The target was a Rap1a immunity protein domain-containing protein from Paremcibacter congregatus, possibly a single domain of it.

Target sequence: MRILLACMMLLGAAPAEAKTLTVAEALAIEARVKTGHFGAQAEMLALGHYVQGMIEGNMSYYHRLRQDNTPTRFCLPTDPGFSFSMQAFFKIMHERKETERDTSAAEAVLQSFETHYPCQN

The binder was a 118-residue nanobody (VHH), starting from: QVQLVESGGGLVQPGGSLRLSCVDSRSFFIINAMNWYRQAPGKERELVAALSYRGSTYYADSVKGRFTISRDNAKNTVYLQMRDLKPEDTAVYYCNLKDFFDEDFLPWGQGTQVTVSS

Backbone model:
Amino acid sequence: MRILLACMMLLGAAPAEAKTLTVAEALAIEARVKTGHFGAQAEMLALGHYVQGMIEGNMSYYHRLRQDNTPTRFCLPTDPGFSFSMQAFFKIMHERKETERDTSAAEAVLQSFETHYPCQN
Amino acid sequence: QVQLVESGGGLVQPGGSLRLSCVDSRSFFIINAMNWYRQAPGKERELVAALSYRGSTYYADSVKGRFTISRDNAKNTVYLQMRDLKPEDTAVYYCNLKDFFDEDFLPWGQGTQVTVSS
């Protein structure tokens, strides 16, 4: 997806309207993989790269705030064994009520961080 | 679905070197963080080395200075380079991650046996 969009911009095509990935869209990719639809593995790979970028960006900014003693909305463990996986990502997606899945997948991840890793006072 | 596969173990003399490899055999998931664990017979599995998403590393005191964890993004592979091996390093070595949400590990692979004998 990002490569195709970049090619369109290089050829002078207007950029496609940007859309936020929703919980429902992430779960639809998972479902297509499970049922063996054509192109589903490529969609899952692209989703994996999206999740990787989202987590790397969020963690880089989070650690910068922590180093500066700026308050954060969640407080992650300092254990070097702490990590985030695609299995965790989909568990978070599945936790959303079916009627609330038109919301941002990235926001759902951040809300899950806040729920599971509240800062202590 | 991730399927972790460890390799590179073997029999070596004390002071020898081995490089362990960890891959996702399905090539489904981009590996950016990974930990190495080991389990000697009759003992609990212990964390040996960790590589975070940001590239930070951690080593258990027993291996610090002798082991190096690294990542090759082109091969989607994480390595554990072991040098100056000692008999107490004898164990089955596994790569894995704790799950963010429930602190559950990913499915364990078979591991790779490292045997250091004089």

The site on the target combined a loop running from L76 to S85 with helical surfaces spanning L45 to H63, M86 to I92 and S112 to H116, followed by Y117. Numbering is sequential along each chain and follows no antibody scheme. Nothing was measured experimentally; all structures and binding effects were computational predictions. A script chose the mutations and applied each set to the current lead, the best design so far. The first lead was the starting nanobody, which could not be placed on the target with confidence.

Design 1 carried Y53→I + Y58→T, and its predicted interaction kept about the strength of the current lead. Two CDR2 tyrosines gave way to smaller, β-branched side chains. Neither version had a reliable pose, so the loss of the rings could not be tied to any contact. The mutations were dropped.

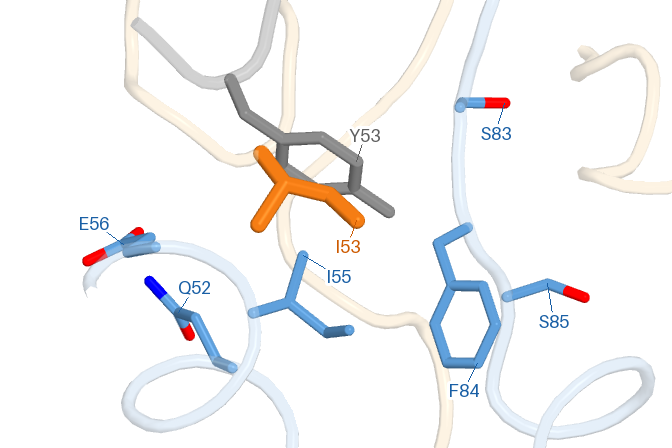
Binder Y53→I near target Q52, I55, E56 and S83 to S85, with the old side chain in gray, the new one in orange and target residues in blue. Each close-up shows one of several predicted models, with close polar atoms joined by dashes; the text counts only contacts that most of the models share.

Under D99→V + F100→P + D102→T, design 2, predicted affinity went down. CDR3 lost two negative charges and an aromatic ring, and took on a proline, which restricts the backbone and cannot donate a backbone hydrogen bond. With the placement uncertain before and after, contacts did not explain the decline. The current lead stood.

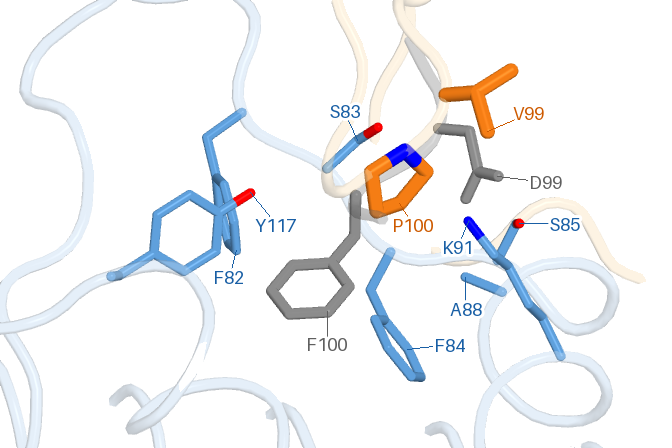
Binder F100→P and D99→V, with target F82 to S85, A88, K91 and Y117.

In design 3, A50→I + R54→Q had essentially no effect on predicted binding. The pair added hydrophobic bulk to CDR2 and removed a positive charge. The nanobody still found no dependable orientation, and neither mutation was kept.

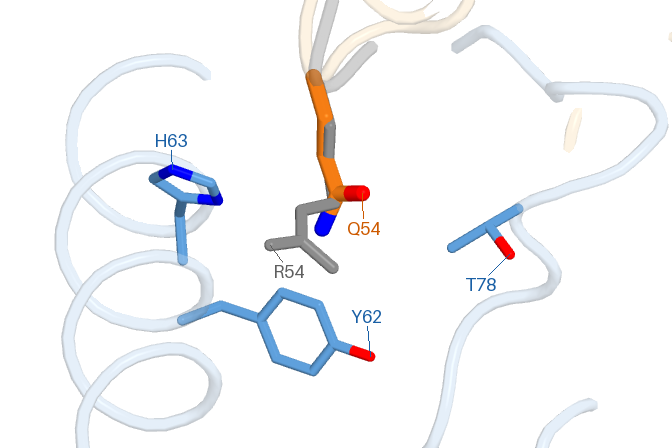
Binder R54→Q near target Y62, H63 and T78, with the old binder laid onto the new pose.

Following I30→G + F100→D, design 4, the modelled complex showed about unchanged binding. CDR1 lost a branched side chain, and a CDR3 ring became a carboxylate. The binding geometry remained unresolved, and the design was set aside.

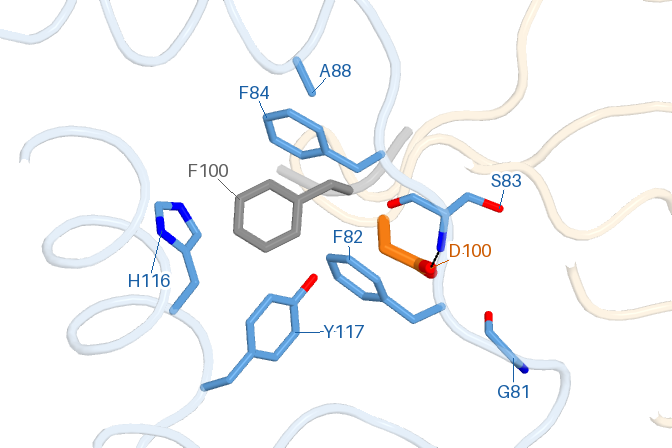
Binder F100→D, with target G81 to F84, A88, H116 and Y117.

Per the model, binding after L97→P + D102→T, design 5, moved neither up nor down to any clear degree. These mutations constrained the base of CDR3 and removed a charge further along it. No trustworthy pose emerged, so the current lead remained the starting sequence.

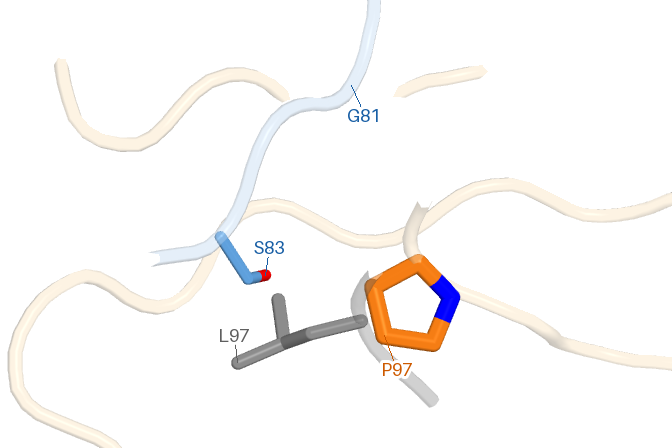
Binder L97→P beside target G81 and S83.

The interaction computed for design 6, N32→Y + F100→P, stayed about as strong as that of the current lead. It put a ring into CDR1 and took one out of CDR3, without settling the pose, and was not kept. F100→P had also appeared in design 2, so that earlier decline could not simply be assigned to the proline.

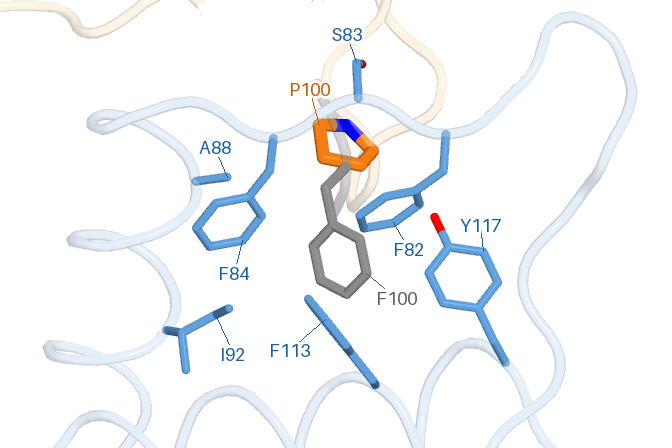
Binder F100→P, with target F82 to F84, A88, I92, F113 and Y117.

Under A33→F + Y53→H, design 7, expected affinity held roughly steady. A small CDR1 side chain became a bulky one, and the CDR2 phenol became a smaller imidazole. The placement was again too uncertain to read contacts from, and both mutations were discarded.

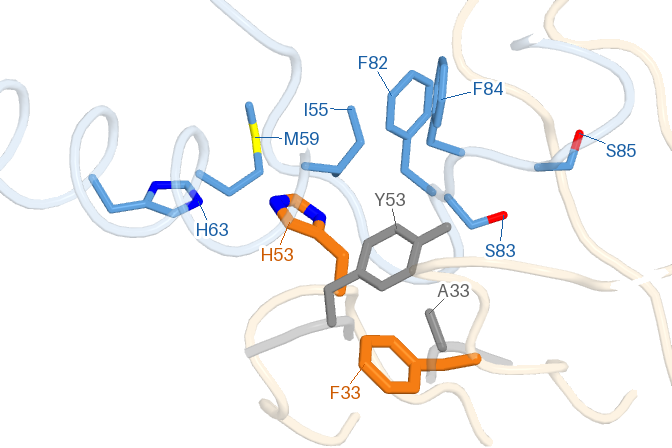
Binder Y53→H and A33→F, with target I55, M59, H63 and F82 to S85.

In design 8, Y53→V + R54→L made no appreciable difference to modelled binding. Making these neighbouring CDR2 positions aliphatic was not enough to define an interface. The current lead was retained.

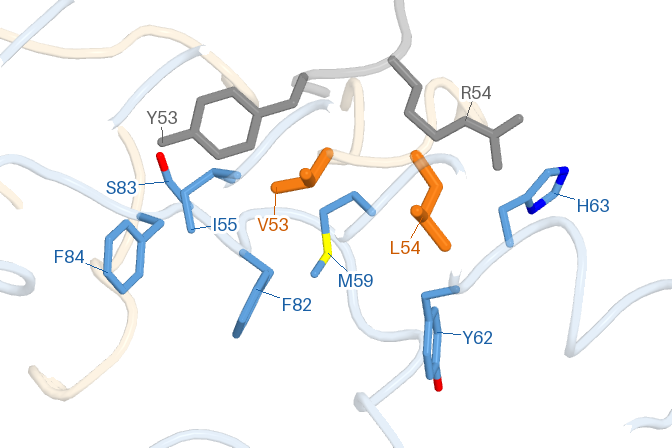
Binder Y53→V and R54→L, with target I55, M59, Y62, H63 and F82 to F84.

Following A33→G + D99→T, design 9, the complex showed improved predicted binding. There was now a pose reliable enough to interpret. In CDR1, G33 formed a backbone-to-backbone hydrogen bond with target F82, while T99 in CDR3 only grazed target S83 and Y117. Removing the methyl group at binder position 33 may have let the two main chains approach, which would fit the lack of a defined pose with alanine or phenylalanine there. The mutations were not tested separately, however, and both passed into the new lead.

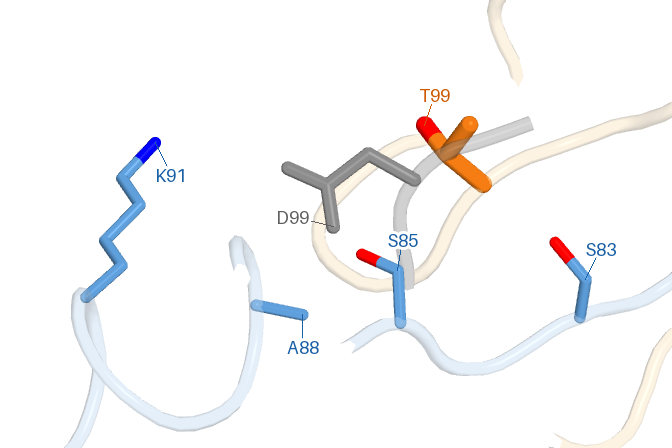
Binder D99→T, with target S83, S85, A88 and K91.

Per the model, binding after I30→G + F100→L, design 10, moved sharply upward. In CDR1, I30 had rested against target F84, S85 and M86. G30 instead made a backbone hydrogen bond to target Q52, and neighbouring binder F29 gained packing against target L45, G48 and H49. This suggested that glycine let CDR1 settle against that helix.

In CDR3, F100 had contacted target F82, F84, A88, I92, S112, F113, H116 and Y117. The smaller L100 kept the aromatic partners F82, F84, F113 and Y117, added target P77, and preserved the main-chain hydrogen bond with target S83. Binder N35 lost its hydrogen bond to target D79, and binder F101 its packing on target K91. The gain could not be divided between the mutations. I30→G had brought no benefit in design 4, but there it came with A33 and with an aspartate at 100, a poor match for such nonpolar surroundings. Design 10 became the current lead.

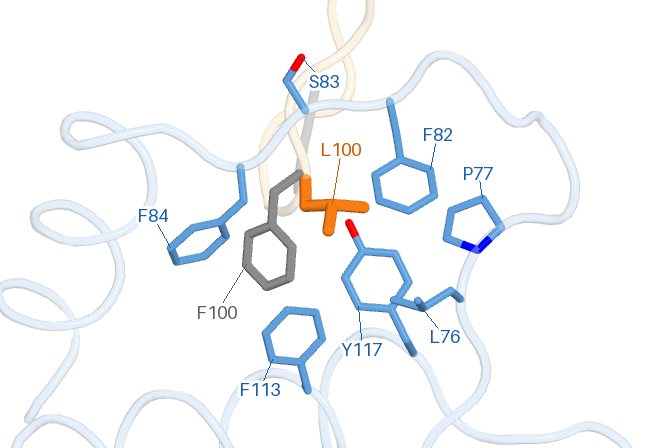
Binder F100→L among target L76, P77, F82 to F84, F113 and Y117.

The predicted interaction of design 11, G30→F + G33→P, lost a great deal of strength against the current lead. The two CDR1 glycines had made backbone hydrogen bonds with target Q52 and F82, respectively, and the variant could no longer be docked with confidence. A bulky ring at 30 may have crowded the loop, and proline at 33 would restrict the backbone and remove its amide hydrogen. Either could have been responsible, and both glycines stayed.

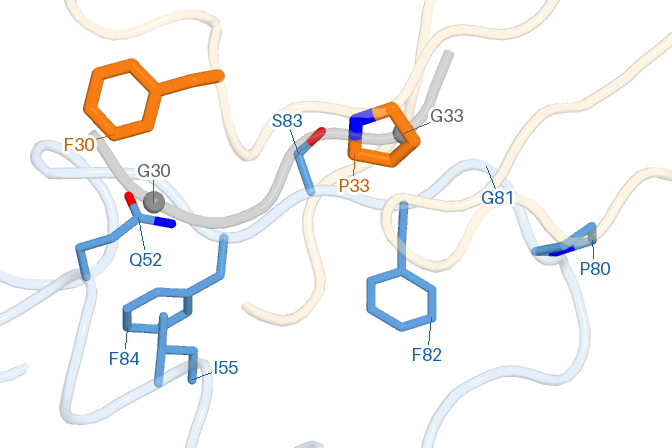
Binder G30→F and G33→P laid onto the earlier design's pose, with target Q52, I55 and P80 to F84.

Under N32→H + L97→S + T99→D, design 12, computed affinity went up. In CDR1, N32 had only brushed target F82 and S83, whereas H32 packed against target S85. In CDR3, L97 had leaned on target S83, and S97 now hydrogen-bonded to that serine and to the backbone of target G81. T99 had made only glancing contacts, while D99 lay against target S85 and hydrogen-bonded to both its side chain and its backbone. Binder N35 lost its bond to the target G81 backbone.

Polar side chains probably suited this stretch of the target because it offered hydroxyls and exposed main chain. Position 99 had also returned to its starting aspartate, so threonine was not needed to hold the pose. All three mutations were carried forward.

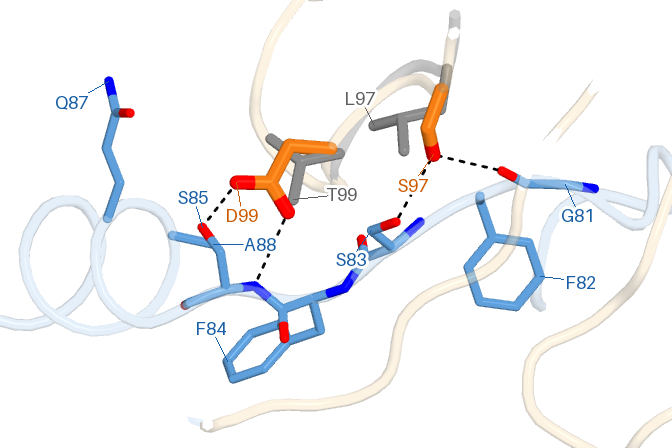
Binder T99→D and L97→S, with target G81 to S85, Q87 and A88.

In design 13, F28→N + F105→P improved predicted binding. Direct contacts did not explain it: CDR1 position 28 only skimmed target Q52 with either side chain, and CDR3 position 105 made no lasting contact before or after. Elsewhere, binder N35 regained its hydrogen bonds to target D79 and the G81 backbone. Binder R26 lost a hydrogen bond to target S83, and binder D99 lost its packing on target S85. An indirect effect on loop shape seemed plausible. This design took over as the current lead.

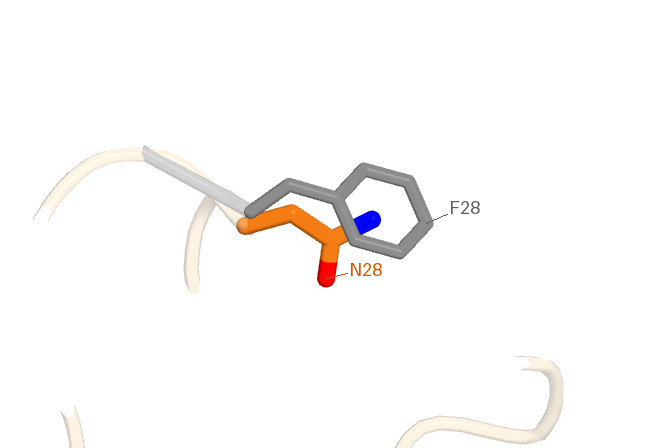
Binder F28→N, with no target residue close enough to be drawn.

Following F29→Y + Y53→L, design 14, the modelled complex showed severely impaired binding. F29 in CDR1 had sat against target L45, G48, H49 and M86, but Y29 kept only L45, as though the added hydroxyl did not fit. Y53 in CDR2 had packed against target M59 and F82 and hydrogen-bonded to H63. L53 extended that packing to target S83 and F84 but could not supply the hydrogen bond.

The disturbance spread along CDR1, where G30 lost its bond to target Q52 and I31 moved from target M59 and F84 to Q52. New contacts from binder R54 to target H63 and binder K98 to target F82 evidently did not compensate. Neither mutation was isolated, and neither was kept.

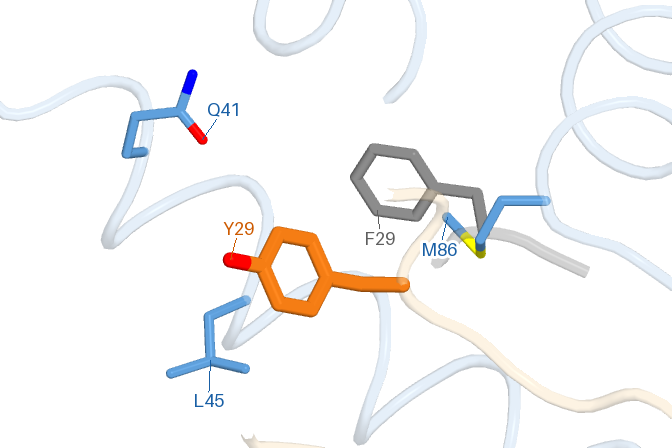
Binder F29→Y near target Q41, L45 and M86, with the old binder laid onto the new pose.

Per the model, binding after F101→V + D102→V, design 15, stayed about level. In CDR3, F101 had covered target F84, I92, S112, F113, H116 and Y117, with backbone hydrogen bonds to K91 and Y117. V101 covered a smaller patch of target K91, I92, F113 and H116, and kept the Y117 bond. Binder D102 had hardly reached target K91, whereas V102 packed against it and A88. Binder D99 also gained packing on target S83 and A88, and binder L100 on target L76. These additions may have offset the loss of the ring. The current lead was unchanged.

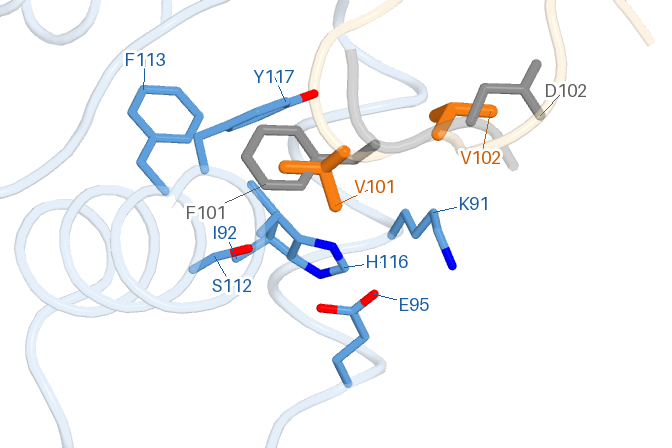
Binder F101→V and D102→V, with target K91, I92, E95, S112, F113, H116 and Y117.

The interaction predicted for design 16, R26→T + Y53→D, was far weaker than that of the current lead. R26 in CDR1 had made only marginal contact with target S83, and T26 made no persistent contact. In CDR2, D53 gave up all the tyrosine's interactions with target M59, F82 and H63. Binder N35 lost its bond to target D79, L100 its packing on target F84, and F101 its backbone bond to target Y117. In exchange, binder Y58 reached target P80 and the L100 backbone bonded to target Y117. Position 53 was the likelier cause, since a short, charged side chain is poorly suited to a methionine and phenylalanine surface, though it was not tested alone. The design was dropped.

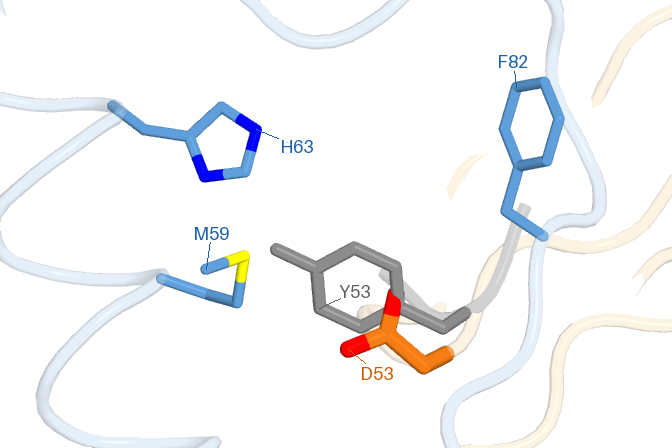
Binder Y53→D, with target M59, H63 and F82.

The best overall was design 13, which had a confidently modelled interface and was predicted to bind far better than the start. Its net mutations were F28→N + I30→G + N32→H + A33→G + L97→S + F100→L + F105→P.

Final sequence: QVQLVESGGGLVQPGGSLRLSCVDSRSNFGIHGMNWYRQAPGKERELVAALSYRGSTYYADSVKGRFTISRDNAKNTVYLQMRDLKPEDTAVYYCNSKDLFDEDPLPWGQGTQVTVSS

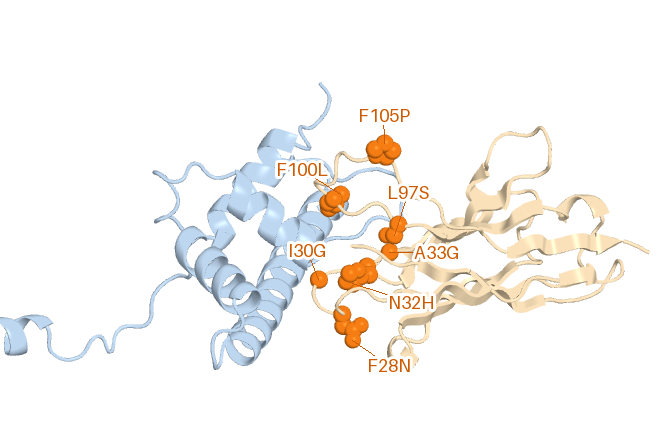
The whole final complex, with the target in pale blue, the binder in pale orange and the side chains that differ from the start as orange spheres.

Taken together, the predictions favored a binder that pairs its main chain with the target loop: binder I31 with target F84, G33 with target F82, and K98 and L100 with target S83. They favored glycine at binder positions 30 and 33, and short polar side chains at 35, 97 and 99 to hydrogen-bond with target D79, G81, S83 and S85, with binder H32 alongside.

Around that polar centre they favored hydrophobic packing: phenylalanine at binder 29 against target L45, G48, H49 and M86, isoleucine at 31 against target I55, M59 and F84, and leucine at 100 among the target's aromatic rings. Tyrosine at binder 53 supplied both packing and a hydrogen bond to target H63. A nonpolar residue at binder 101 covered target I92, F113 and H116, with valine tolerated when paired with V102. The changes to avoid, each seen only in combination, were bulk at 30 with proline at 33, tyrosine at 29 with leucine at 53, and aspartate at 53 with threonine at 26.